Engineer: A glutamate on one of the target's helices meets an arginine, a tyrosine and a serine from our nanobody's CDR3. The target is a putative pterin-4-alpha-carbinolamine dehydratase from Gordonia.

Target sequence: MSALPISESEAARSVPGPWQVADGVLVADYTTSNMVKGGEFVARIIDAAEELNHHPDIDLRYSTVHLALLTHSVGALTELDVELAQAISEIATELGLG

Starting nanobody: QVKLQQSGGGLVQPGGSLRLSCAASESISRFIMTGWYRQAPGNQRELVATILRSDLPAYADSVKGRFTISRDNAKNTVYLQMNNLEPGDTAVYYCNLVERVGYSENEDYWGQGTQVTVSS

Predicted starting complex, target first:
Amino acid sequence: MSALPISESEAARSVPGPWQVADGVLVADYTTSNMVKGGEFVARIIDAAEELNHHPDIDLRYSTVHLALLTHSVGALTELDVELAQAISEIATELGLG
Amino acid sequence: QVKLQQSGGGLVQPGGSLRLSCAASESISRFIMTGWYRQAPGNQRELVATILRSDLPAYADSVKGRFTISRDNAKNTVYLQMNNLEPGDTAVYYCNLVERVGYSENEDYWGQGTQVTVSS
Repeated sequence: MSALPISESEAARSVPGPWQVADGVLVADYTTSNMVKGGEFVARIIDAAEELNHHPDIDLRYSTVHLALLTHSVGALTELDVELAQAISEIATELGLG
Repeated sequence: QVKLQQSGGGLVQPGGSLRLSCAASESISRFIMTGWYRQAPGNQRELVATILRSDLPAYADSVKGRFTISRDNAKNTVYLQMNNLEPGDTAVYYCNLVERVGYSENEDYWGQGTQVTVSS
């Protein structure tokens, strides 16, 4: 699926905290308290990623989930990265994550 | 099978405007992405604008600020408003709709193409 590159400043303006751009990659860290909550969050993220056919890097740890988004086929951030970050932010809100 | 019918092209002077339309035979709300491509003679087809199901748009640098992609779900139609047209915008424009058809699988649907000619 083709996508268009966007600037880092445009990406940063388009996503809420805790998302930020670091070294050209859209990243977020969520505190999930325990692995059960982290697993639930990851399962919801996978569903959103499959719906968009665009996938993040996910690092699930005991009480945290670390996320990274980049459109590798473009070598830059694209609207797909922003869309998925926004979807993940909504999931986090629904699950009460900060 | 989804069918796409394009309209709205033509000949225009530099600085002019055109609106391209792409009407789908089925609901466009089911497509995860819609976009406009263009192809000038001797060149590869290039993506110029996209809009996601969420209404999040993106544009190629060459058209930012001049082109606006939009859609009307009630009319099952995708639009490309092209303002301040330049001779370099001369091309055949194709609409593209992307449908998710399975896990990690997409299907592309293409319109027939619409000629846009900007006189120099």

Analyst: That residue is the target's Glu50. Numbering runs sequentially along each chain, without an antibody scheme. All the structures and binding effects we discuss are computed predictions, not measurements.

Engineer: The binder's Ser54 hydrogen-bonds to target Glu83, and its Tyr103 rests against Glu50. Should I expect S54R with Y103N to leave binding intact, or change it?

Analyst: Change it, much for the worse, by prediction. No reliable pose emerges, so the new contacts are unknown, and either replacement could be responsible.

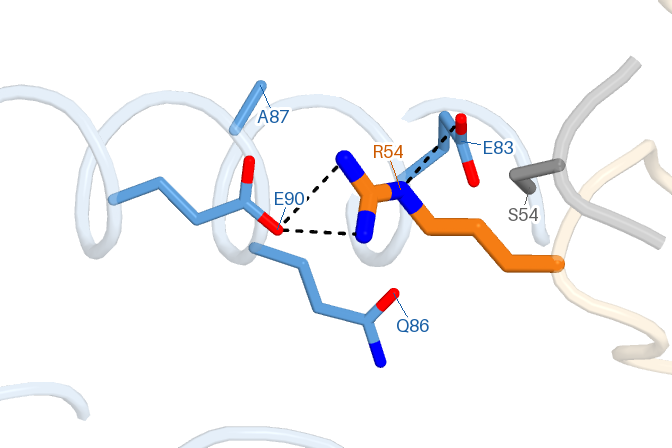
S54R beside target Glu83, Gln86, Ala87 and Glu90, with the old side chain gray, the new one orange and target residues blue. Throughout, dashed lines are the polar contacts of just the one model drawn; some don't hold up in repeat predictions, and the text doesn't count them.

Engineer: The binder's Arg100 forms a salt bridge with target Glu50, hydrogen-bonds to its backbone and touches neighboring Glu51. Would R100P, with S54A at the Glu83 contact, make a stronger or a weaker candidate?

Analyst: Much weaker, it seems, with no dependable placement. Proline lacks the charge and alanine the hydroxyl, so both positions probably lose their polar bonds.

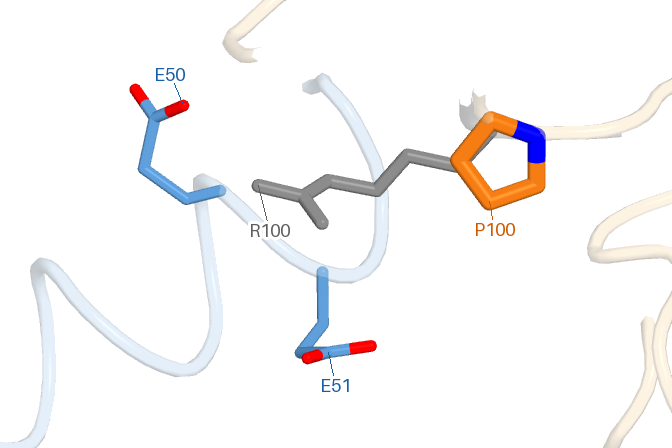
R100P overlaid on the earlier pose, with target Glu50 and Glu51.

Engineer: The binder's Asn106 hydrogen-bonds to target Asn53. How would you describe the impact of N106D, together with R100K at the salt bridge?

Analyst: Strongly negative, most likely, and the geometry is uncertain. Lysine keeps the positive charge, while aspartate adds a negative one near an acidic surface. Repulsion is plausible, but the pair doesn't isolate it.

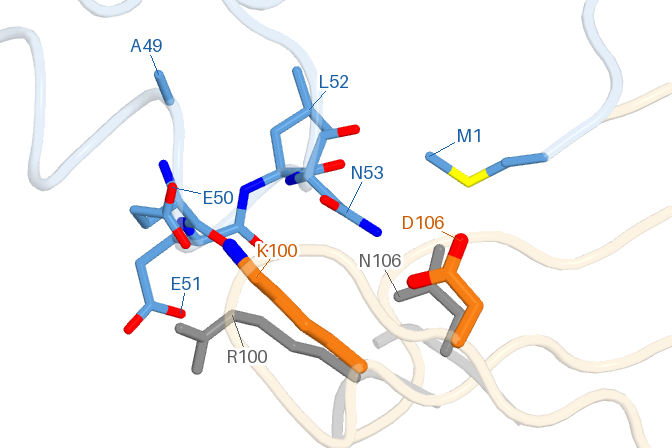
R100K and N106D on the earlier pose, with target Met1, Glu50, Glu51 and Asn53.

Engineer: The binder's Leu56 lies against target Glu79, Val82 and Glu83, and its Ser104 makes a backbone hydrogen bond to Glu50. What's the likely effect of L56A with S104K?

Analyst: Likely a large loss in binding. The complex is unresolved, though alanine would plausibly fall short of the surface leucine covers. Lysine's share is unknown.

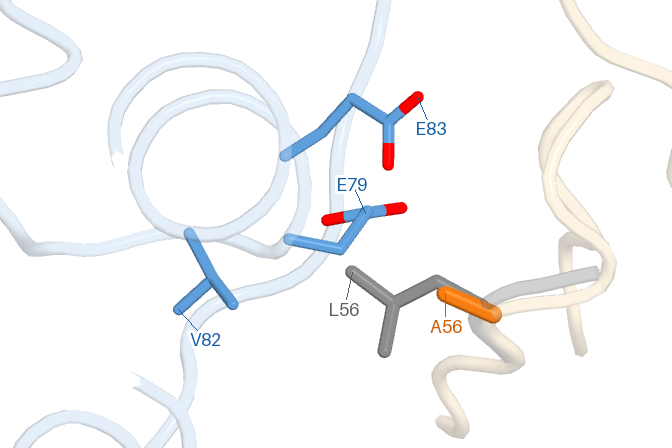
L56A on the earlier pose, with target Glu79, Val82 and Glu83.

Engineer: Is this binder improved by L56V alone, at that same patch?

Analyst: It appears not; predicted binding worsens sharply, with no trustworthy pose. Valine is hydrophobic too, but shorter and branched nearer the backbone, which suggests that leucine's reach and shape matter.

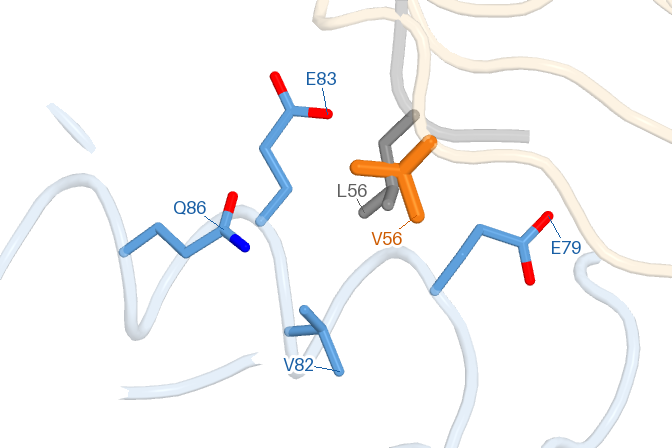
L56V with target Glu79, Val82, Glu83 and Gln86.

Engineer: S54N and R100E replace the binder's partners for target Glu83 and Glu50. Relative to the best design so far, is this variant tighter or looser?

Analyst: Looser, in the prediction, and its contacts can't be assigned. A glutamate facing the target's Glu50 and Glu51 would probably be repelled, although the asparagine may also contribute.

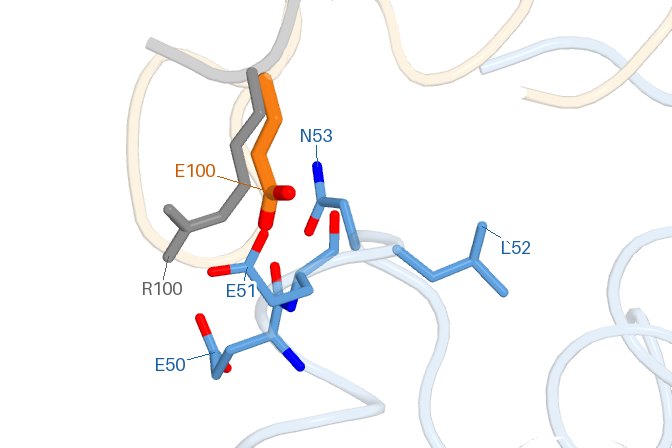
R100E on the earlier pose, with target Glu50, Glu51, Leu52 and Asn53.

Engineer: In CDR1, Met33 touches target Met1 and Leu80. Should I expect M33V, with Y103W at the Glu50 contact, to leave binding intact, or change it?

Analyst: Expect a large change for the worse. No convincing arrangement appears. Valine may not span the two hydrophobic partners, or tryptophan may be too bulky.

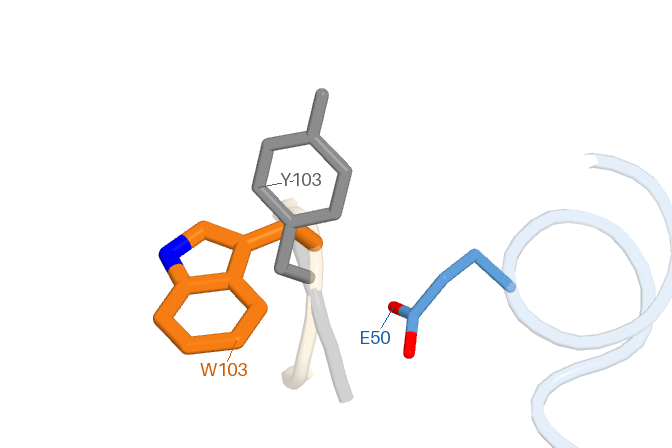
Y103W on the earlier pose, with target Glu50.

Engineer: The binder's Glu105 only grazes target Asn53. Would the E105H variant be a stronger or a weaker candidate?

Analyst: Far weaker, it seems, and it can't be placed reliably. So faint a contact doesn't explain the loss.

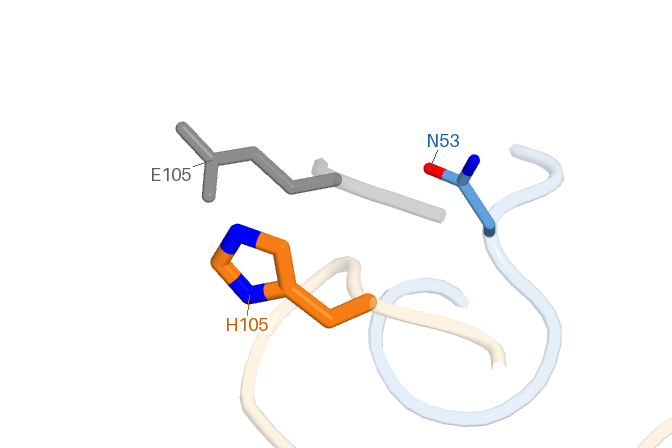
E105H with target Asn53.

Engineer: How would you describe the impact of S104D, where the binder's serine bonds through its backbone to target Glu50?

Analyst: Very negative, most likely, with no settled pose. Aspartate could make the same backbone bond, so I suspect its side chain, which would bring a negative charge close to Glu50.

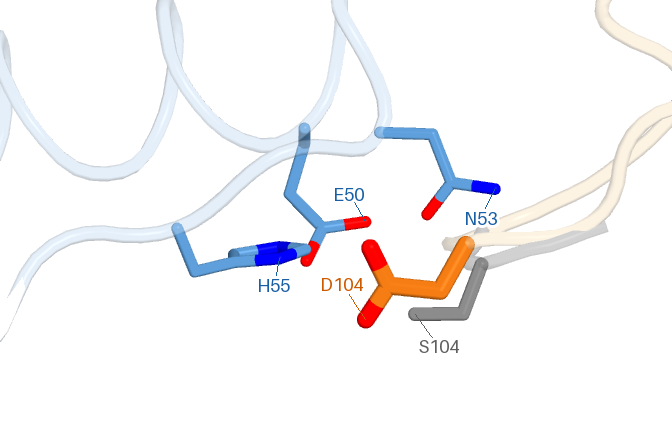
S104D on the earlier pose, with target Glu50, Asn53 and His55.

Engineer: The binder's Leu52 sits against target Glu79, Leu80 and Glu83. What's the likely effect of L52N?

Analyst: Likely a steep loss in binding, leaving the contacts undefined. The target's leucine and the carbon stems of its glutamates offer a greasy surface, which probably suits a polar amide poorly.

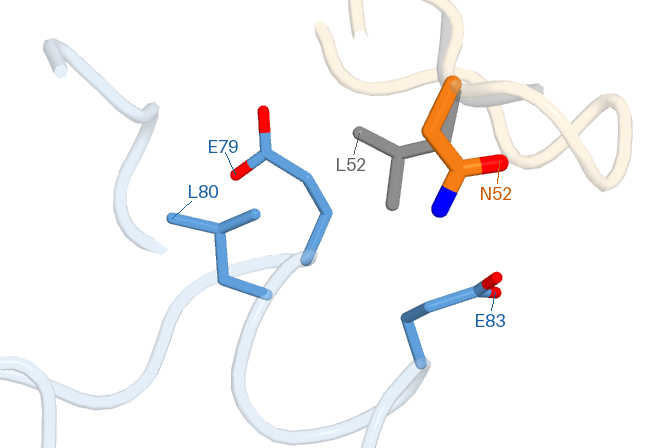
L52N on the earlier pose, with target Glu79, Leu80 and Glu83.

Engineer: Next to that binder leucine, Arg53 brushes target Glu51. Is the binder improved by L52I with R53F?

Analyst: It appears not; modelled binding is far worse, without a credible pose. Isoleucine's branching may spoil the fit, or losing a positive charge near Glu51 may hurt.

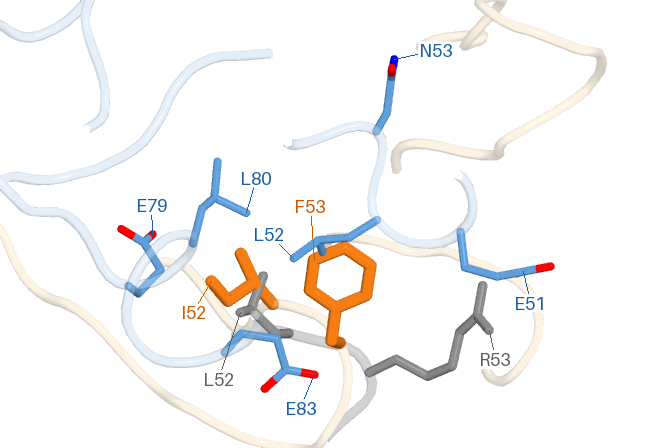
L52I and R53F on the earlier pose, with target Glu51, Glu79, Leu80 and Glu83.

Engineer: The binder's Ala58 nestles against target Leu4 and Glu79, and its Tyr59 skims Leu4. Is the variant with A58K and Y59F tighter or looser than the best design so far?

Analyst: Much looser, as computed, with its placement in doubt. Lysine may not fit where alanine does, even beside a glutamate, though that is an inference from a paired change.

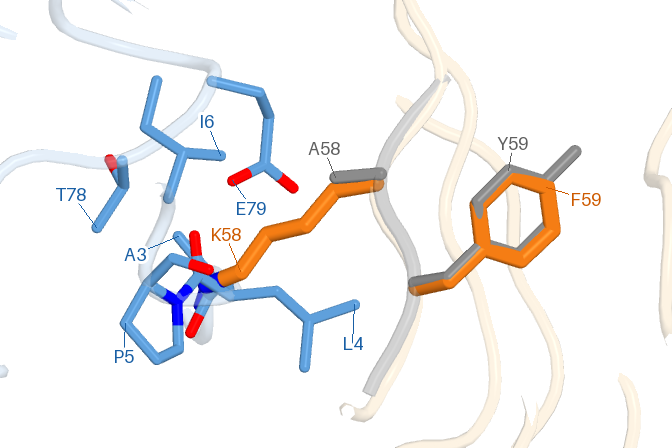
A58K and Y59F on the earlier pose, with target Ala3, Leu4, Thr78 and Glu79.

Engineer: Asp55 in CDR2 has no lasting contact with the target. Should I expect D55G to leave binding intact, or change it?

Analyst: Change it, for the better, by prediction, so D55G is carried forward. Glycine makes no persistent contact either, so contacts don't explain the gain. It may ease the loop's turn, or help by removing negative charge near an acidic target.

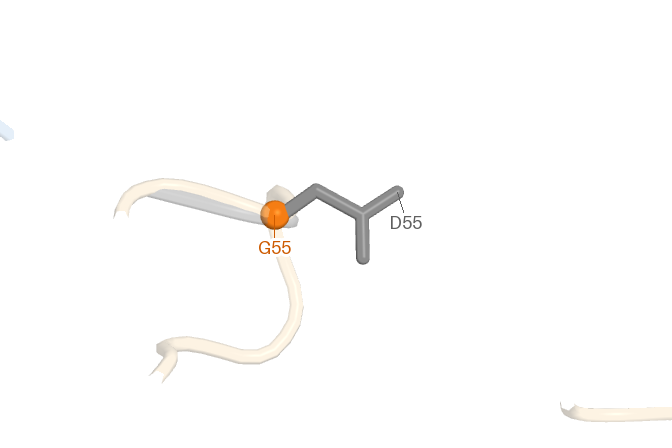
D55G, with no target residue near enough to draw.

Engineer: On that design, Tyr59 lightly touches target Leu4, and Tyr103 leans on target Glu50. Would Y59F with Y103V make a stronger or a weaker candidate?

Analyst: Stronger, it seems, and both are kept. The binder's Phe59 still just reaches Leu4, while its Val103 only grazes target Glu50 and Asn53. These light contacts offer no clear reason, and neither replacement can be credited alone.

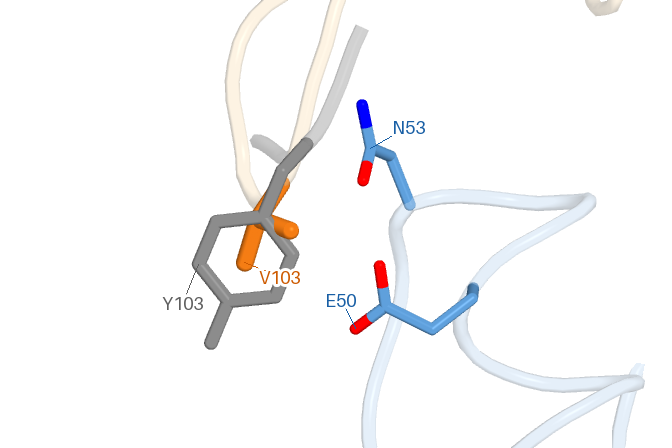
Y103V with target Glu50 and Asn53.

Engineer: The binder's Thr50 hydrogen-bonds to target Glu79, and its Val98 touches target Met1. How would you describe the impact of T50L with V98I?

Analyst: Heavily negative, most likely, with no clear binding geometry. Leucine's side chain can't supply that hydrogen bond, and either larger residue might crowd the interface.

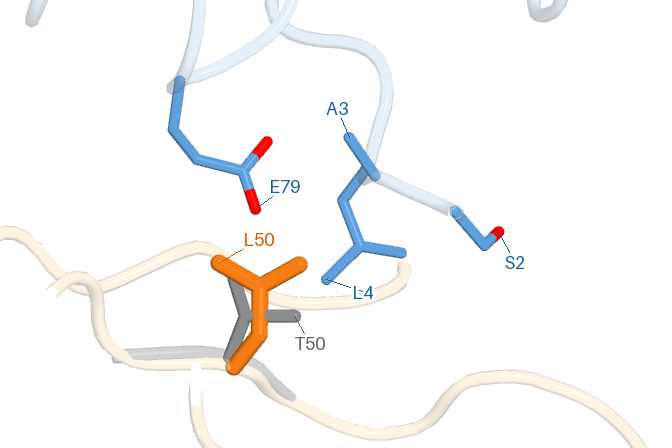
T50L on the earlier pose, with target Ser2, Ala3, Leu4 and Glu79.

Engineer: The binder's Arg100 now bonds to target Asn53 as well as Glu50, and its Ser104 backbone bonds to Asn53. What's the likely effect of R100S with S104L?

Analyst: Likely a major loss in binding, and the pose is unreliable. Serine has neither the reach nor the charge for the salt bridge, a plausible cause, though leucine could add to the damage.

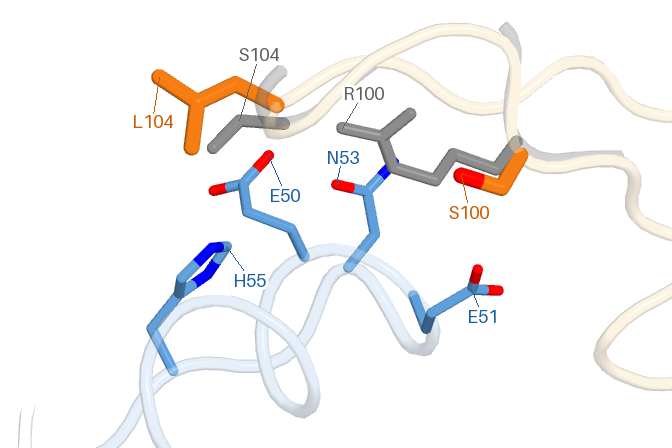
R100S and S104L on the earlier pose, with target Glu50, Glu51, Asn53 and His55.

Engineer: The binder's Leu56 still covers target Glu79, Val82 and Glu83, and its Phe59 brushes target Leu4. Is it improved by L56A with F59Y?

Analyst: It appears not; expected binding falls steeply, with no well-defined complex. Restoring tyrosine may matter, but every variant that shortens Leu56 fares badly, which points toward lost packing.

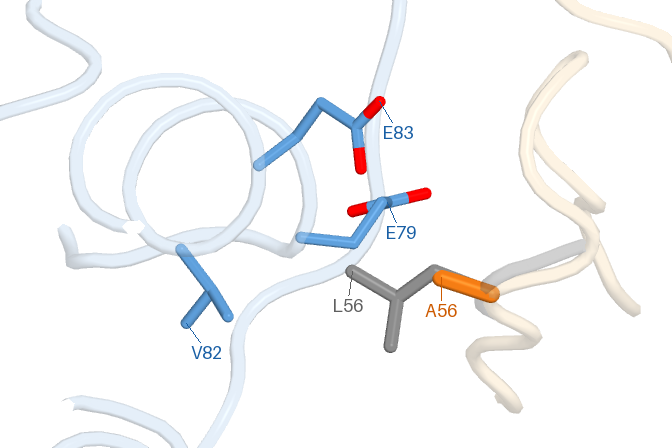
L56A overlaid on the earlier pose, beside target Glu79, Val82 and Glu83.

Engineer: R100K replaces the arginine touching target Glu50, Glu51 and Asn53, and N106L the asparagine bonded to Asn53. Relative to the best design so far, is this variant tighter or looser?

Analyst: Tighter, the prediction says, and both carry forward. The binder's Lys100 keeps the salt bridge, the bond to Glu50's backbone and the Glu51 contact. Its Leu106 lies against target Met1 and Asn53. The backbone bond from binder Ser104 returns from Asn53 to Glu50, and binder Glu105 loses its backbone bond to Asn53.

Added hydrophobic contact may outweigh the lost hydrogen bonds. R100K loses earlier when paired with N106D, which suggests position 106 matters, although the two backgrounds also differ.

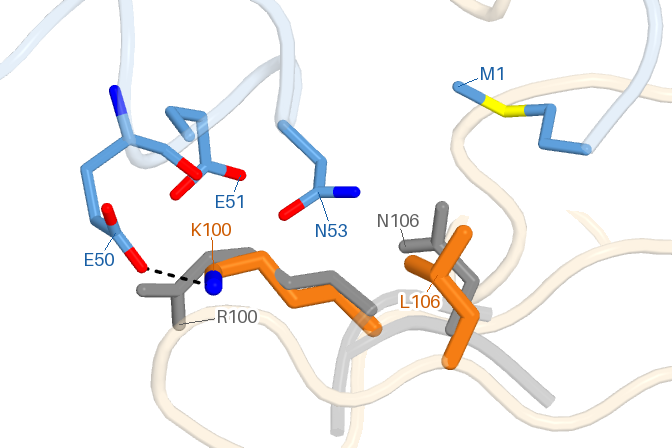
R100K and N106L with target Met1, Glu50, Glu51 and Asn53.

Engineer: The binder's Gly102 makes only glancing contact with target Glu50. Should I expect G102L to leave binding intact, or change it?

Analyst: Change it, for the worse, as modelled. Leucine finds no stable partner, the binder's Lys100 loses contact with target Glu51, and its Ser104 loses the bond to Glu50. Glycine probably allows a loop shape that positions those neighbors.

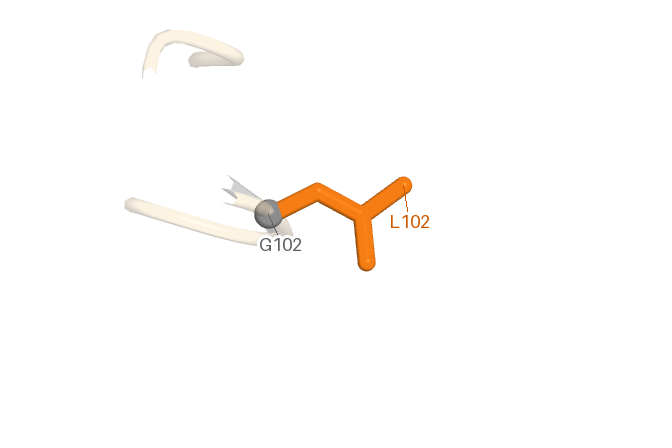
G102L, with no target residue near enough to draw.

Engineer: Which design comes out best overall?

Analyst: The one carrying D55G, Y59F, R100K, Y103V and N106L. It is predicted to be far better than the start, with moderate confidence in its interface.

Final sequence: QVKLQQSGGGLVQPGGSLRLSCAASESISRFIMTGWYRQAPGNQRELVATILRSGLPAFADSVKGRFTISRDNAKNTVYLQMNNLEPGDTAVYYCNLVEKVGVSELEDYWGQGTQVTVSS

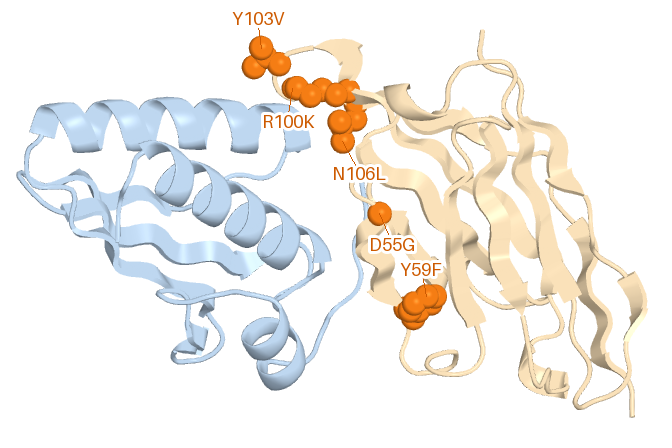
The whole final complex, with the target pale blue, the binder pale orange and side chains that differ from the start as orange spheres.

Engineer: What does this target want from a binder?

Analyst: The predictions favor positive charge facing the target's Glu50 and Glu51, supplied by salt bridges from the binder's Lys100 and Arg53. They favor keeping the small hydroxyl side chains of binder Thr50 and Ser54, which bond to target Glu79 and Glu83, with leucines at binder positions 52 and 56 packed against that helix. Single replacements support those leucines most directly.

Around the target's N-terminus, the favored design is hydrophobic: binder Ile32, Met33 and Leu106 meet Met1, while binder Leu47 and the small Ala58 meet Leu4. The predictions also prefer glycine at binder positions 55 and 102, and Phe59 with Val103 as a pair. They argue against shortening Leu56, putting a polar amide at 52, histidine at 105 or an acid at 104. Less directly, paired replacements warn against acids at 100 and 106 and bulk at 50 and 58.